Target, the DUF2799 domain-containing protein from Vibrio: MKTLMLMSAMLLTACAHSPLPLTAESSGWEAFGKQQALDGQLKISQQSLEKRADVSVWNPDLYSAYSVGYEMGKQEYCSQSAYILGVKQERYLGICDDINIFFQQDYVSGRHSTASM

Starting minibinder: NEDLNMIVTDKGRKAGIEDLEEDLEKIKDPRRRKYLEASIKALKEAKTVKEYREKLKKIAPSFGLKPEAADNMIKRFIKKLKKANQ

The predicted pose of the binder on its target:
């Protein structure tokens, strides 16, 4: 008798959050920060990273690497068409609003476009 | 960037102000609206694109903006200025 027990994956899913790097290498934290911004996610505060990171890995210099990566990804993410992002019905969390005052309004225009539906 | 040395001509100033006034009709956020209003005032005063950019960068923090927000404003204005000068 073959019983397929689907493990109830208790997906404690902060699915909105990628897992933190398990490396102490600056390049790993830079890559993590960049991907967070490319996904349109808000920047994680230093205090939040210090609380969440593996204590065997964390040091304050890693936040600097995270921040460099995040800024690179933000510049790239914010170079896309906000209108097209809205047409696609993708979530916009506001990460571009402090460097482009038109991004939010173009996004809203895309969300209300008849082409989106 | 050689475009920063361009003179703000009377035609260019008028075209740039009209463009920003159109944006005021669309933008609802009060802080962004106030930045645009301050940007129009700065455009009335600036003699060069470089001067205009520096004014925009200086006032941006008062409205919760990074200085980089000025660069997006300037890219739009340079297009209007070049077209108006044709």
């Amino acid at each position: 008798m073959k019983t397929l027990m689907l493990m109830s994956a208790m997906l404690l899913t902060a699915c909105a959050h990628s897992p933190l790097p398990l490396t102490a290498e600056s390049s790993g934290w830079e890559a993590f920060g960049k991907q967070q911004a490319l996904d349109g996610q808000l920047k994680i505060s230093q205090q939040s990273l210090e609380k969440r990171a593996d204590v065997s890995v964390w040091n304050p210099d890693l936040y600097s690497a995270y921040s460099v990566g995040y800024e690179m990804g933000k510049q790239e993410y914010c170079s896309q068409s906000a209108y097209i992002l809205g047409v696609k019905q993708e979530r916009y969390l506001g990460i571009c609003d402090d460097i482009n005052i038109f991004f939010q309004q173009d996004y809203v225009s895309g969300r209300h476009s008849t082409a989106s539906m | 960037n050689e475009d920063l040395n361009m003179i703000v001509t009377d035609k260019g100033r008028k075209a740039g102000i009209e463009d920003l006034e159109e944006d005021l009709e669309k933008i609802k956020d009060p802080r962004r609206r106030k930045y645009l209003e301050a940007s129009i005032k700065a455009l009335k005063e600036a003699k060069t694109v470089k001067e205009y950019r520096e004014k925009l960068k200086k006032i941006a923090p008062s409205f919760g903006l990074k200085p980089e927000a000025a660069d997006n404003m300037i890219k739009r204005f340079i297009k209007k200025l070049k077209k108006a000068n044709q």

All structures and effects on binding described here are a model's predictions, plausible but not measured.

## Mutant 1: position 36

Leu36→Phe, in binder helix 2, gave a large predicted loss against the starting design, which served as the first baseline. Leu36 had only grazed target Ile101, and with phenylalanine the binder could no longer be placed reliably on the target. The larger, rigid ring may have crowded this edge of the interface.

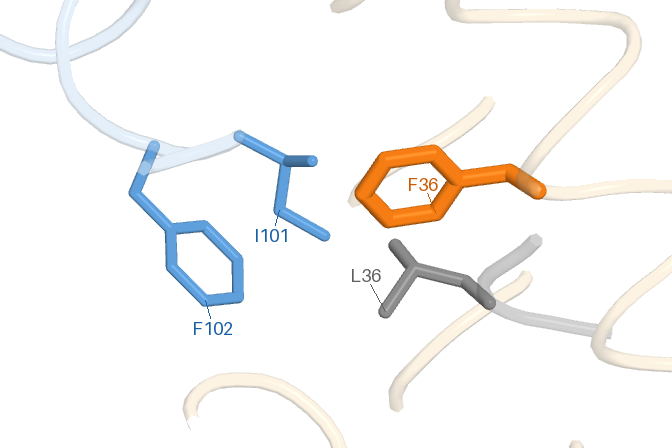
Leu36→Phe near target Ile101 and Phe102, with the old side chain in gray, the new one in orange and target residues in blue. Here and below, any dashes link polar atoms that lie close in one sampled model; some don't hold up in repeat predictions, and the text doesn't count them.

## Mutant 2: positions 65 and 73

Leu65→Asn + Met73→Ala made the design much less likely to bind, by the model. In the binder loop before helix 4, Leu65 had rested against target Asp98 and Ile101, while Met73 in helix 4 had met target Ile101 and Phe102. No dependable complex emerged. Both substitutions removed nonpolar surface facing Ile101, a plausible cause, though their effects could not be separated.

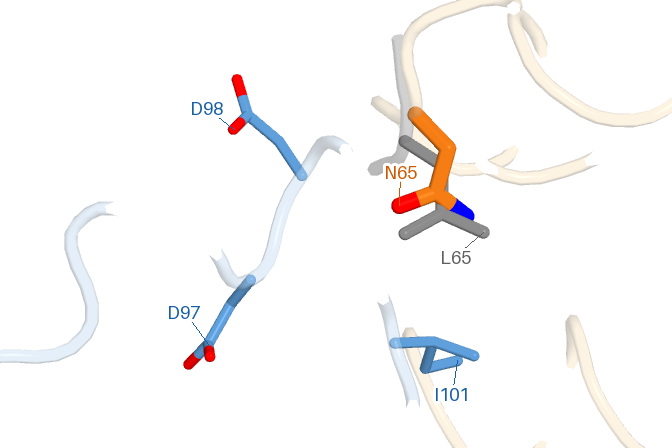
Leu65→Asn beside target Asp97, Asp98 and Ile101.

## Mutant 3: positions 23 and 36

With Asp23→Ala + Leu36→Ile, the modelled interface deteriorated. Asp23 in binder helix 1 had lain against target Phe102, and binder Leu36 at the fringe of target Ile101. Alanine offers an aromatic ring little surface, and β-branched isoleucine suits a helix less well than leucine. Either may have mattered, but the mutant's placement was too uncertain to tell.

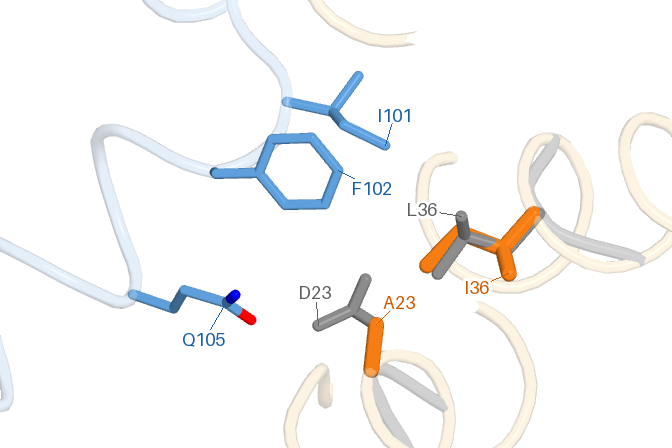
Asp23→Ala + Leu36→Ile, superimposed on the baseline pose, with target Ile101, Phe102 and Gln105.

## Mutant 4: positions 26, 66 and 68

Lys26→Glu + Lys66→Ala + Glu68→Arg produced a predicted loss. Binder Lys66, in the loop, had formed a backbone-to-backbone hydrogen bond with target Asp98 and leaned on target Ile99. Binder Glu68 in helix 4 had also touched Ile99, and Lys26 in helix 1 had just reached target Gln105. Alanine removed a positive charge near target Lys74, but perhaps at the cost of packing. The model settled on no clear binding mode, leaving the cause open.

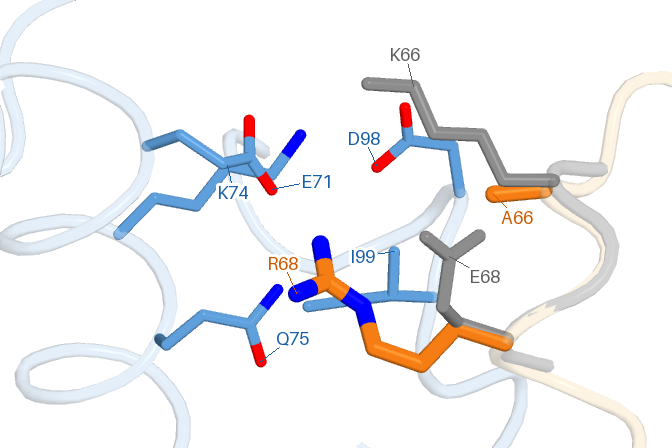
Lys66→Ala + Glu68→Arg, overlaid on the baseline pose, with target Glu71, Lys74, Gln75, Asp98 and Ile99.

## Mutant 5: positions 23 and 32

Asp23→Phe + Arg32→Lys produced a predicted gain and became the baseline. Binder Phe23 kept the contact with target Phe102 and extended to Gln105. In binder helix 2, Arg32 had hydrogen-bonded to the backbone of target Asp97; lysine instead formed a salt bridge with Asp97 and a hydrogen bond to target Gln104, while staying against Ile101. Binder Leu20 and Lys26 now met target Phe102 and Gln105, respectively, although Leu65 and Met73 lost touch with Ile101. An aromatic partner for Phe102 and a charge pair with Asp97 could each have contributed.

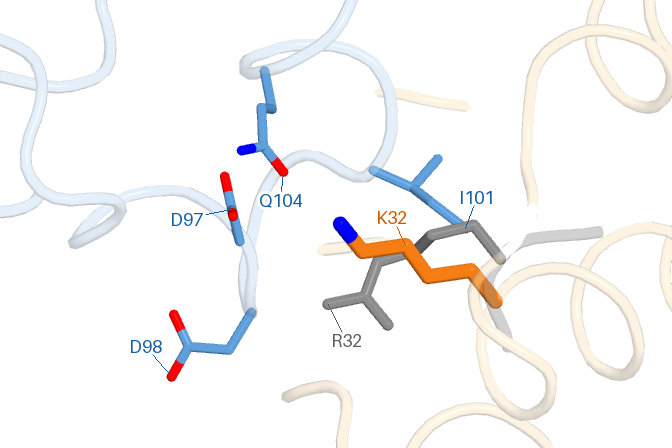
Arg32→Lys among target Asp97, Asp98, Ile101 and Gln104.

## Mutant 6: position 65

After Leu65→Phe, the modelled interface improved, and the substitution was carried forward. In the baseline, this binder loop residue reached only target Asp98, whereas phenylalanine spanned both Asp98 and Ile101. Binder Tyr35 drew back from Ile101. The larger ring probably shielded the nonpolar isoleucine better, consistent with the loss seen when a small, polar asparagine occupied this position in mutant 2.

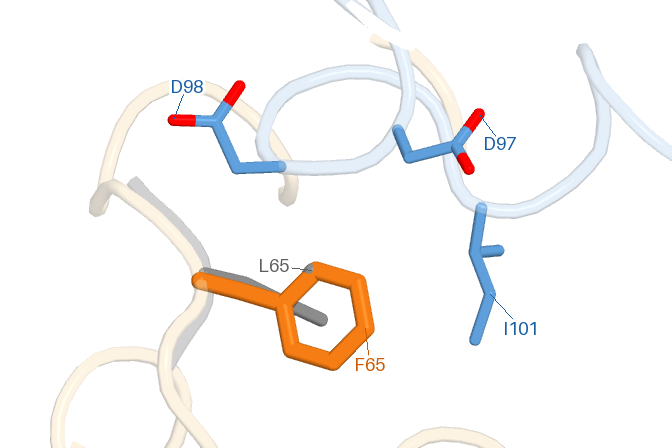
Leu65→Phe with target Asp97, Asp98 and Ile101.

## Mutant 7: positions 23 and 69

Phe23→Met + Ala69→Ile led to a large predicted loss. Binder Phe23 had by now been contacting target Ile101, Phe102 and Gln105, and methionine retained only the latter two. In binder helix 4, Ile69 kept alanine's contact with target Ile99 and added Ile101, to which binder Tyr35 also returned. The added contacts did not compensate, suggesting that the ring at 23, a small residue at 69, or both were important.

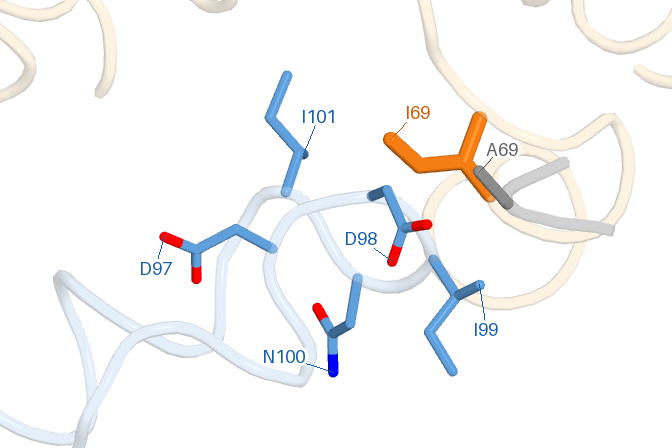
Ala69→Ile facing the target loop from Asp97 to Ile101.

## Mutant 8: positions 26, 35 and 66

Lys26→Phe + Tyr35→His + Lys66→Pro left the design far less likely to bind, by the model. Binder position 26 still met target Gln105, and position 35 still skimmed Ile101. Pro66 stayed against target Asp98 and Ile99, but lacked lysine's backbone hydrogen bond to Asp98 and the salt bridge it made to target Glu71 in this baseline. Binder Lys32 lost its bond to target Gln104 and Phe65 its contact with Ile101, while Glu68 gained packing against Gln75. Proline has no amide hydrogen and constrains a loop, making it the likeliest cause, though it was not tested alone.

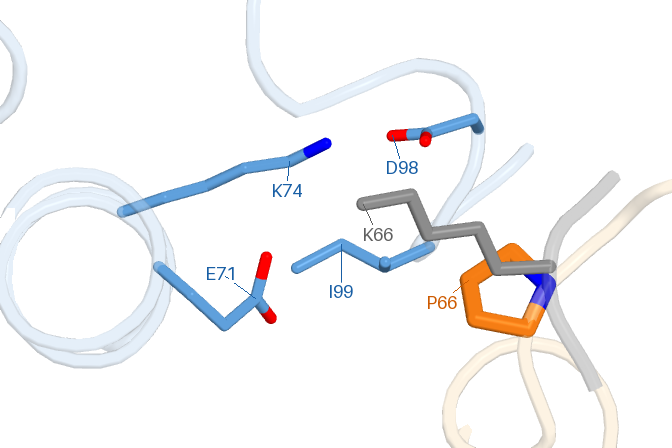
Lys66→Pro near target Glu71, Lys74, Asp98 and Ile99.

## Mutant 9: positions 31, 68 and 81

Arg31→Gly + Glu68→Gln + Leu81→Gln made the design more likely to bind, by the model, and all three entered the baseline. Binder Glu68 had sat close to the similarly charged target Glu71. Glutamine removed that charge while preserving the hydrogen bond to target Gln75 and the contact with Ile99. Binder positions 31 (helix 2) and 81 (helix 4) had no persistent target contact before or after. Relief of repulsion was therefore a reasonable, though unisolated, explanation.

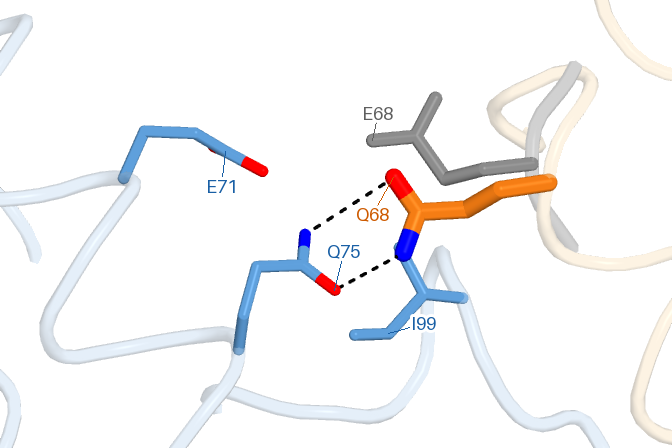
Glu68→Gln with target Glu71, Gln75 and Ile99.

## Mutant 10: positions 20, 36 and 76

With Leu20→Phe + Leu36→Met + Arg76→Lys, the modelled interface deteriorated sharply. Binder Leu20 (helix 1) and Arg76 (helix 4) had both lain against target Phe102, and Leu36 had settled against Ile101. The mutant docked differently: Phe20 made no lasting contact, Met36 only brushed Ile101, and Lys76 moved onto Ile101. Disturbing two partners of Phe102 at once may have undone the original fit.

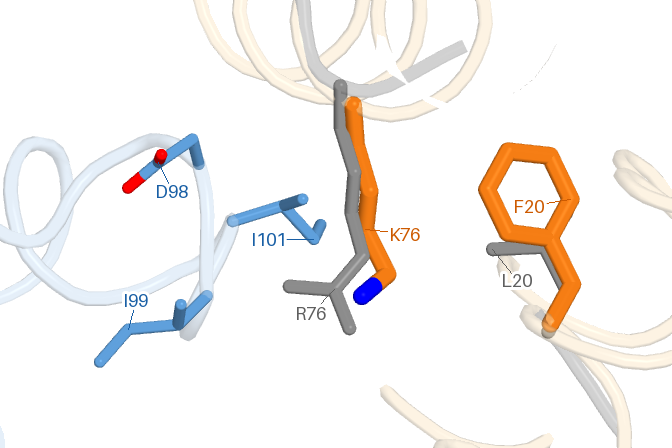
Leu20→Phe + Arg76→Lys with target Asp98, Ile99 and Ile101, the baseline binder superimposed on the new pose.

## Mutant 11: positions 20 and 66

Leu20→Met + Lys66→Glu brought a large predicted loss. Binder Leu20 had contacted target Phe102, and Lys66 had held target Asp98 and Ile99 while pairing with Glu71. Glutamate might have suited nearby target Lys74, but it also faced the acidic Glu71 and Asp98. Repulsion was thus a possible cause, although no trustworthy complex was available to show it.

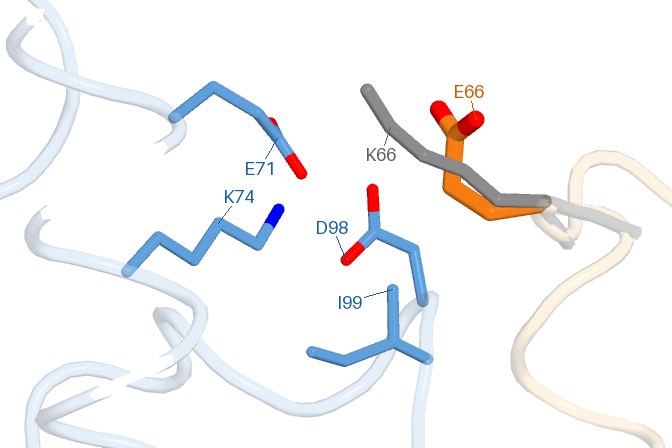
Lys66→Glu, overlaid on the baseline pose, with target Glu71, Lys74, Asp98 and Ile99.

## Mutant 12: positions 32 and 68

The Lys32→Arg + Gln68→Ala mutant was much less likely to bind, by the model. The binder adopted another orientation, in which position 32 left target Asp97 and Ile101 for Phe102 and a salt bridge with Asp106. Binder Ala68 retained neither glutamine's hydrogen bond to target Gln75 nor its contact with Ile99. Arginine had been compatible with the site in the starting design, so the shortened side chain at 68 may have shared responsibility.

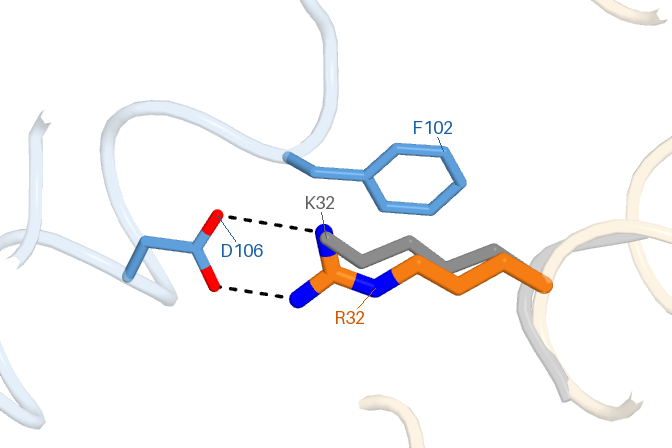
Lys32→Arg with target Phe102 and Asp106, the baseline binder overlaid on the new pose.

## Mutant 13: position 20

Leu20→Glu resulted in a predicted loss. The binder's leucine had covered part of target Phe102, whereas glutamate found no stable partner. Target Ile101 also exchanged its contact with binder Phe23 for one with Met73. A carboxylate is costly to bury beside an aromatic ring, which probably explains the preference for leucine.

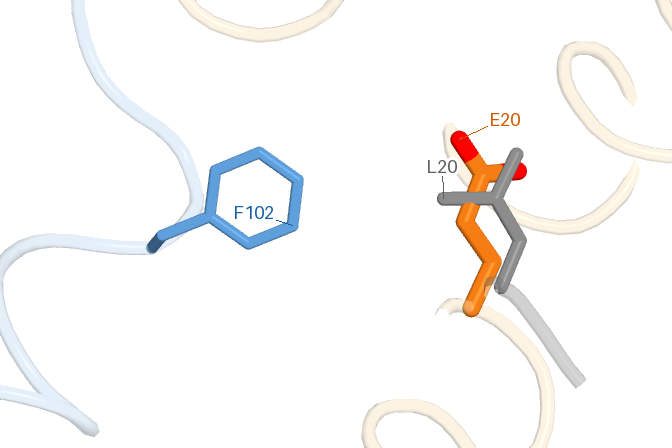
Leu20→Glu beside target Phe102.

## Mutant 14: position 35

On substituting Tyr35→Leu in binder helix 2, the modelled interface deteriorated. Leucine made fuller contact with target Ile101 than tyrosine had, and binder Met73 also reached Ile101, but Phe23 lost it. The same Phe23 contact had disappeared in mutants 7 and 13, suggesting that which side chains surrounded Ile101 mattered more than simply adding neighbors.

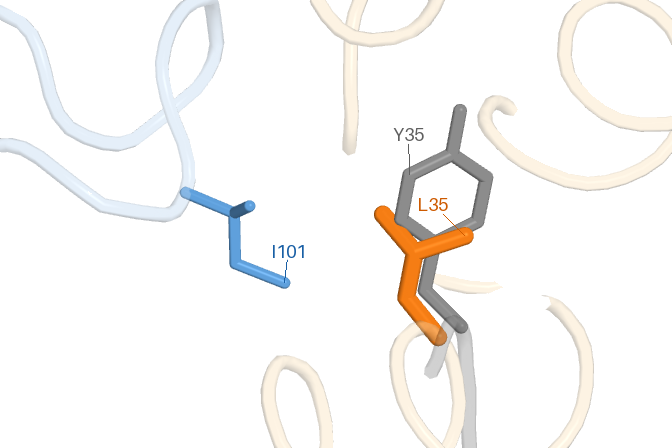
Tyr35→Leu next to target Ile101.

## Mutant 15: positions 72 and 80

Asn72→Glu + Lys80→Val, both in binder helix 4, gave a predicted gain and became the baseline. Asn72 had hydrogen-bonded to the backbone of target Ile99 and rested on Asn100; glutamate kept only the Asn100 contact. Neither residue at binder position 80 engaged the target consistently. The contacts did not explain this gain, though glutamate's greater helix propensity may have helped.

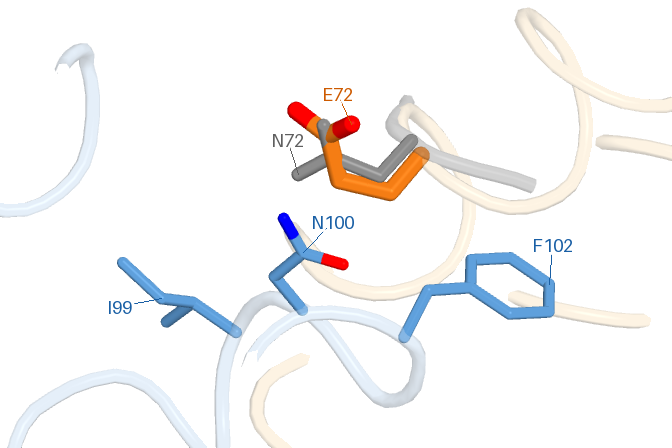
Asn72→Glu with target Ile99, Asn100 and Phe102.

## Mutant 16: position 66

Lys66→Tyr made the design far less likely to bind, by the model. This binder position lost its backbone hydrogen bond to target Asp98 and its packing against Asp98 and Ile99, making only glancing contact with target Gln105, Ser109 and His112. Binder Leu20 and Lys26 parted from target Phe102 and Gln105, and Lys32 lost its bond to Gln104. Such widespread changes suggested that Lys66 helped position the whole binder, despite the nearby positive charge of target Lys74.

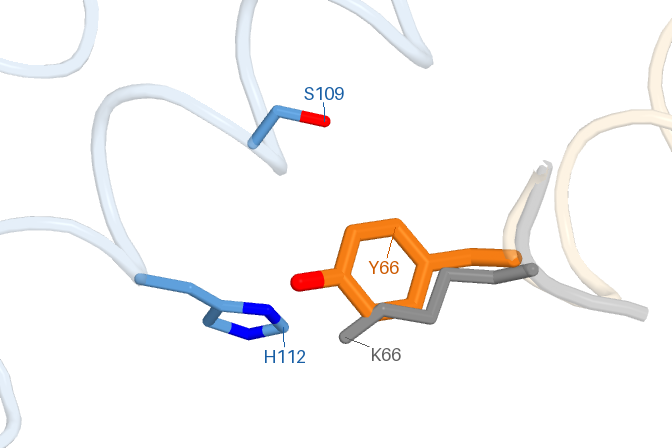
Lys66→Tyr with target Ser109 and His112, the baseline binder superimposed on the new pose.

## Mutant 17: positions 25 and 66

Glu25→Lys + Lys66→Tyr also caused a large predicted loss. Position 25 in binder helix 1 had no regular target contact in either form. The binder docked differently, with Tyr66 lying against target Val108 and His112 and hydrogen-bonding to the latter. These interactions apparently could not replace the hold on target Asp98 and Ile99, in keeping with the effect of tyrosine alone.

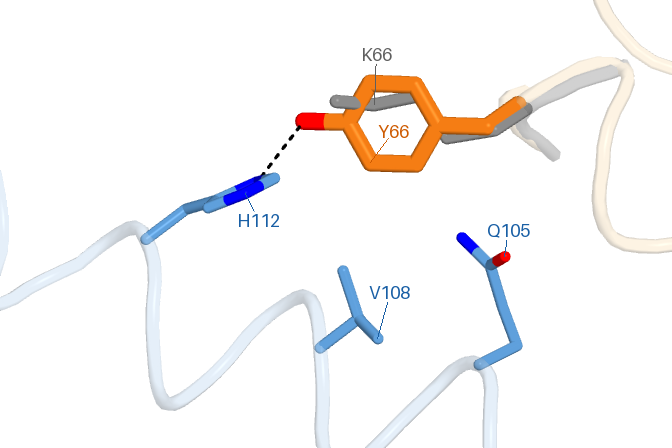
Lys66→Tyr with target Gln105, Val108 and His112, the baseline binder overlaid on the new pose.

## Mutant 18: positions 32 and 64

With Lys32→Tyr + Gly64→Lys, the modelled interface deteriorated greatly. Binder Tyr32 still met target Ile101, but replaced the salt bridge to Asp97 with a hydrogen bond and no longer bonded to Gln104. Binder loop position 64 remained at the margin of target Asp98. The missing charge pair was a likely cause, although the loop may also have needed glycine's backbone freedom.

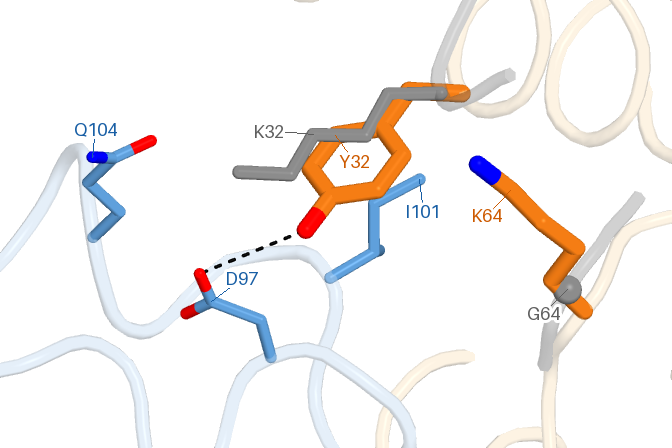
Lys32→Tyr + Gly64→Lys with target Asp97, Ile101 and Gln104.

## Mutant 19: position 19

Asp19→Phe, in binder helix 1, left predicted binding essentially unchanged and was not retained. Aspartate had made no sustained contact, whereas phenylalanine reached target Phe102, and binder Arg76 gained a salt bridge with target Asp106. Binder Leu20 lost Phe102, however, so one nonpolar contact seemed merely to replace another.

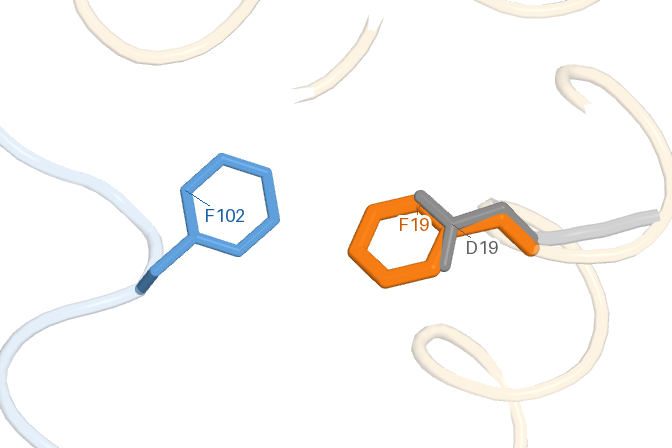
Asp19→Phe beside target Phe102.

## Final design and target preferences

The best design was mutant 15, which was far more likely to bind than the starting design, by the model. It carried Asp23→Phe + Arg31→Gly + Arg32→Lys + Leu65→Phe + Glu68→Gln + Asn72→Glu + Lys80→Val + Leu81→Gln, and its interface was predicted with confidence.

Final sequence: NEDLNMIVTDKGRKAGIEDLEEFLEKIKDPGKRKYLEASIKALKEAKTVKEYREKLKKIAPSFGFKPQAADEMIKRFIKVQKKANQ

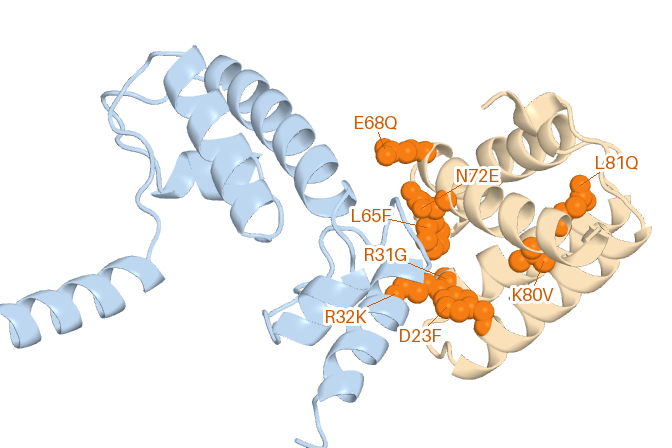
The final complex, with the target in pale blue, the binder in pale orange and side chains that differ from the start as orange spheres.

The predictions favored a binder that enclosed target Ile101 and Phe102 in nonpolar side chains: phenylalanine at binder positions 23 and 65 and leucine at 20 and 36, supported by Met73 and Arg76. Around this core, they favored binder Lys32 to pair with target Asp97 and bond to Gln104, and binder Lys66 to lie along target Asp98 and Ile99 with its backbone hydrogen bond intact. At binder position 68, neutral glutamine appeared to suit target Gln75 without repelling Glu71. The preferences at 23, 32 and 68 were inferred from combined substitutions.

The predictions disfavored phenylalanine at binder position 36, glutamate at 20, leucine at 35 and tyrosine at 66, each tested alone. Every mutant that replaced Lys66 fared worse, as did combinations that removed the ring at 23 while enlarging Ala69, or stripped nonpolar surface from 65 and 73. New contacts with target Ile101 or Phe102 brought no predicted benefit when they came at the expense of those made by binder Phe23 or Leu20.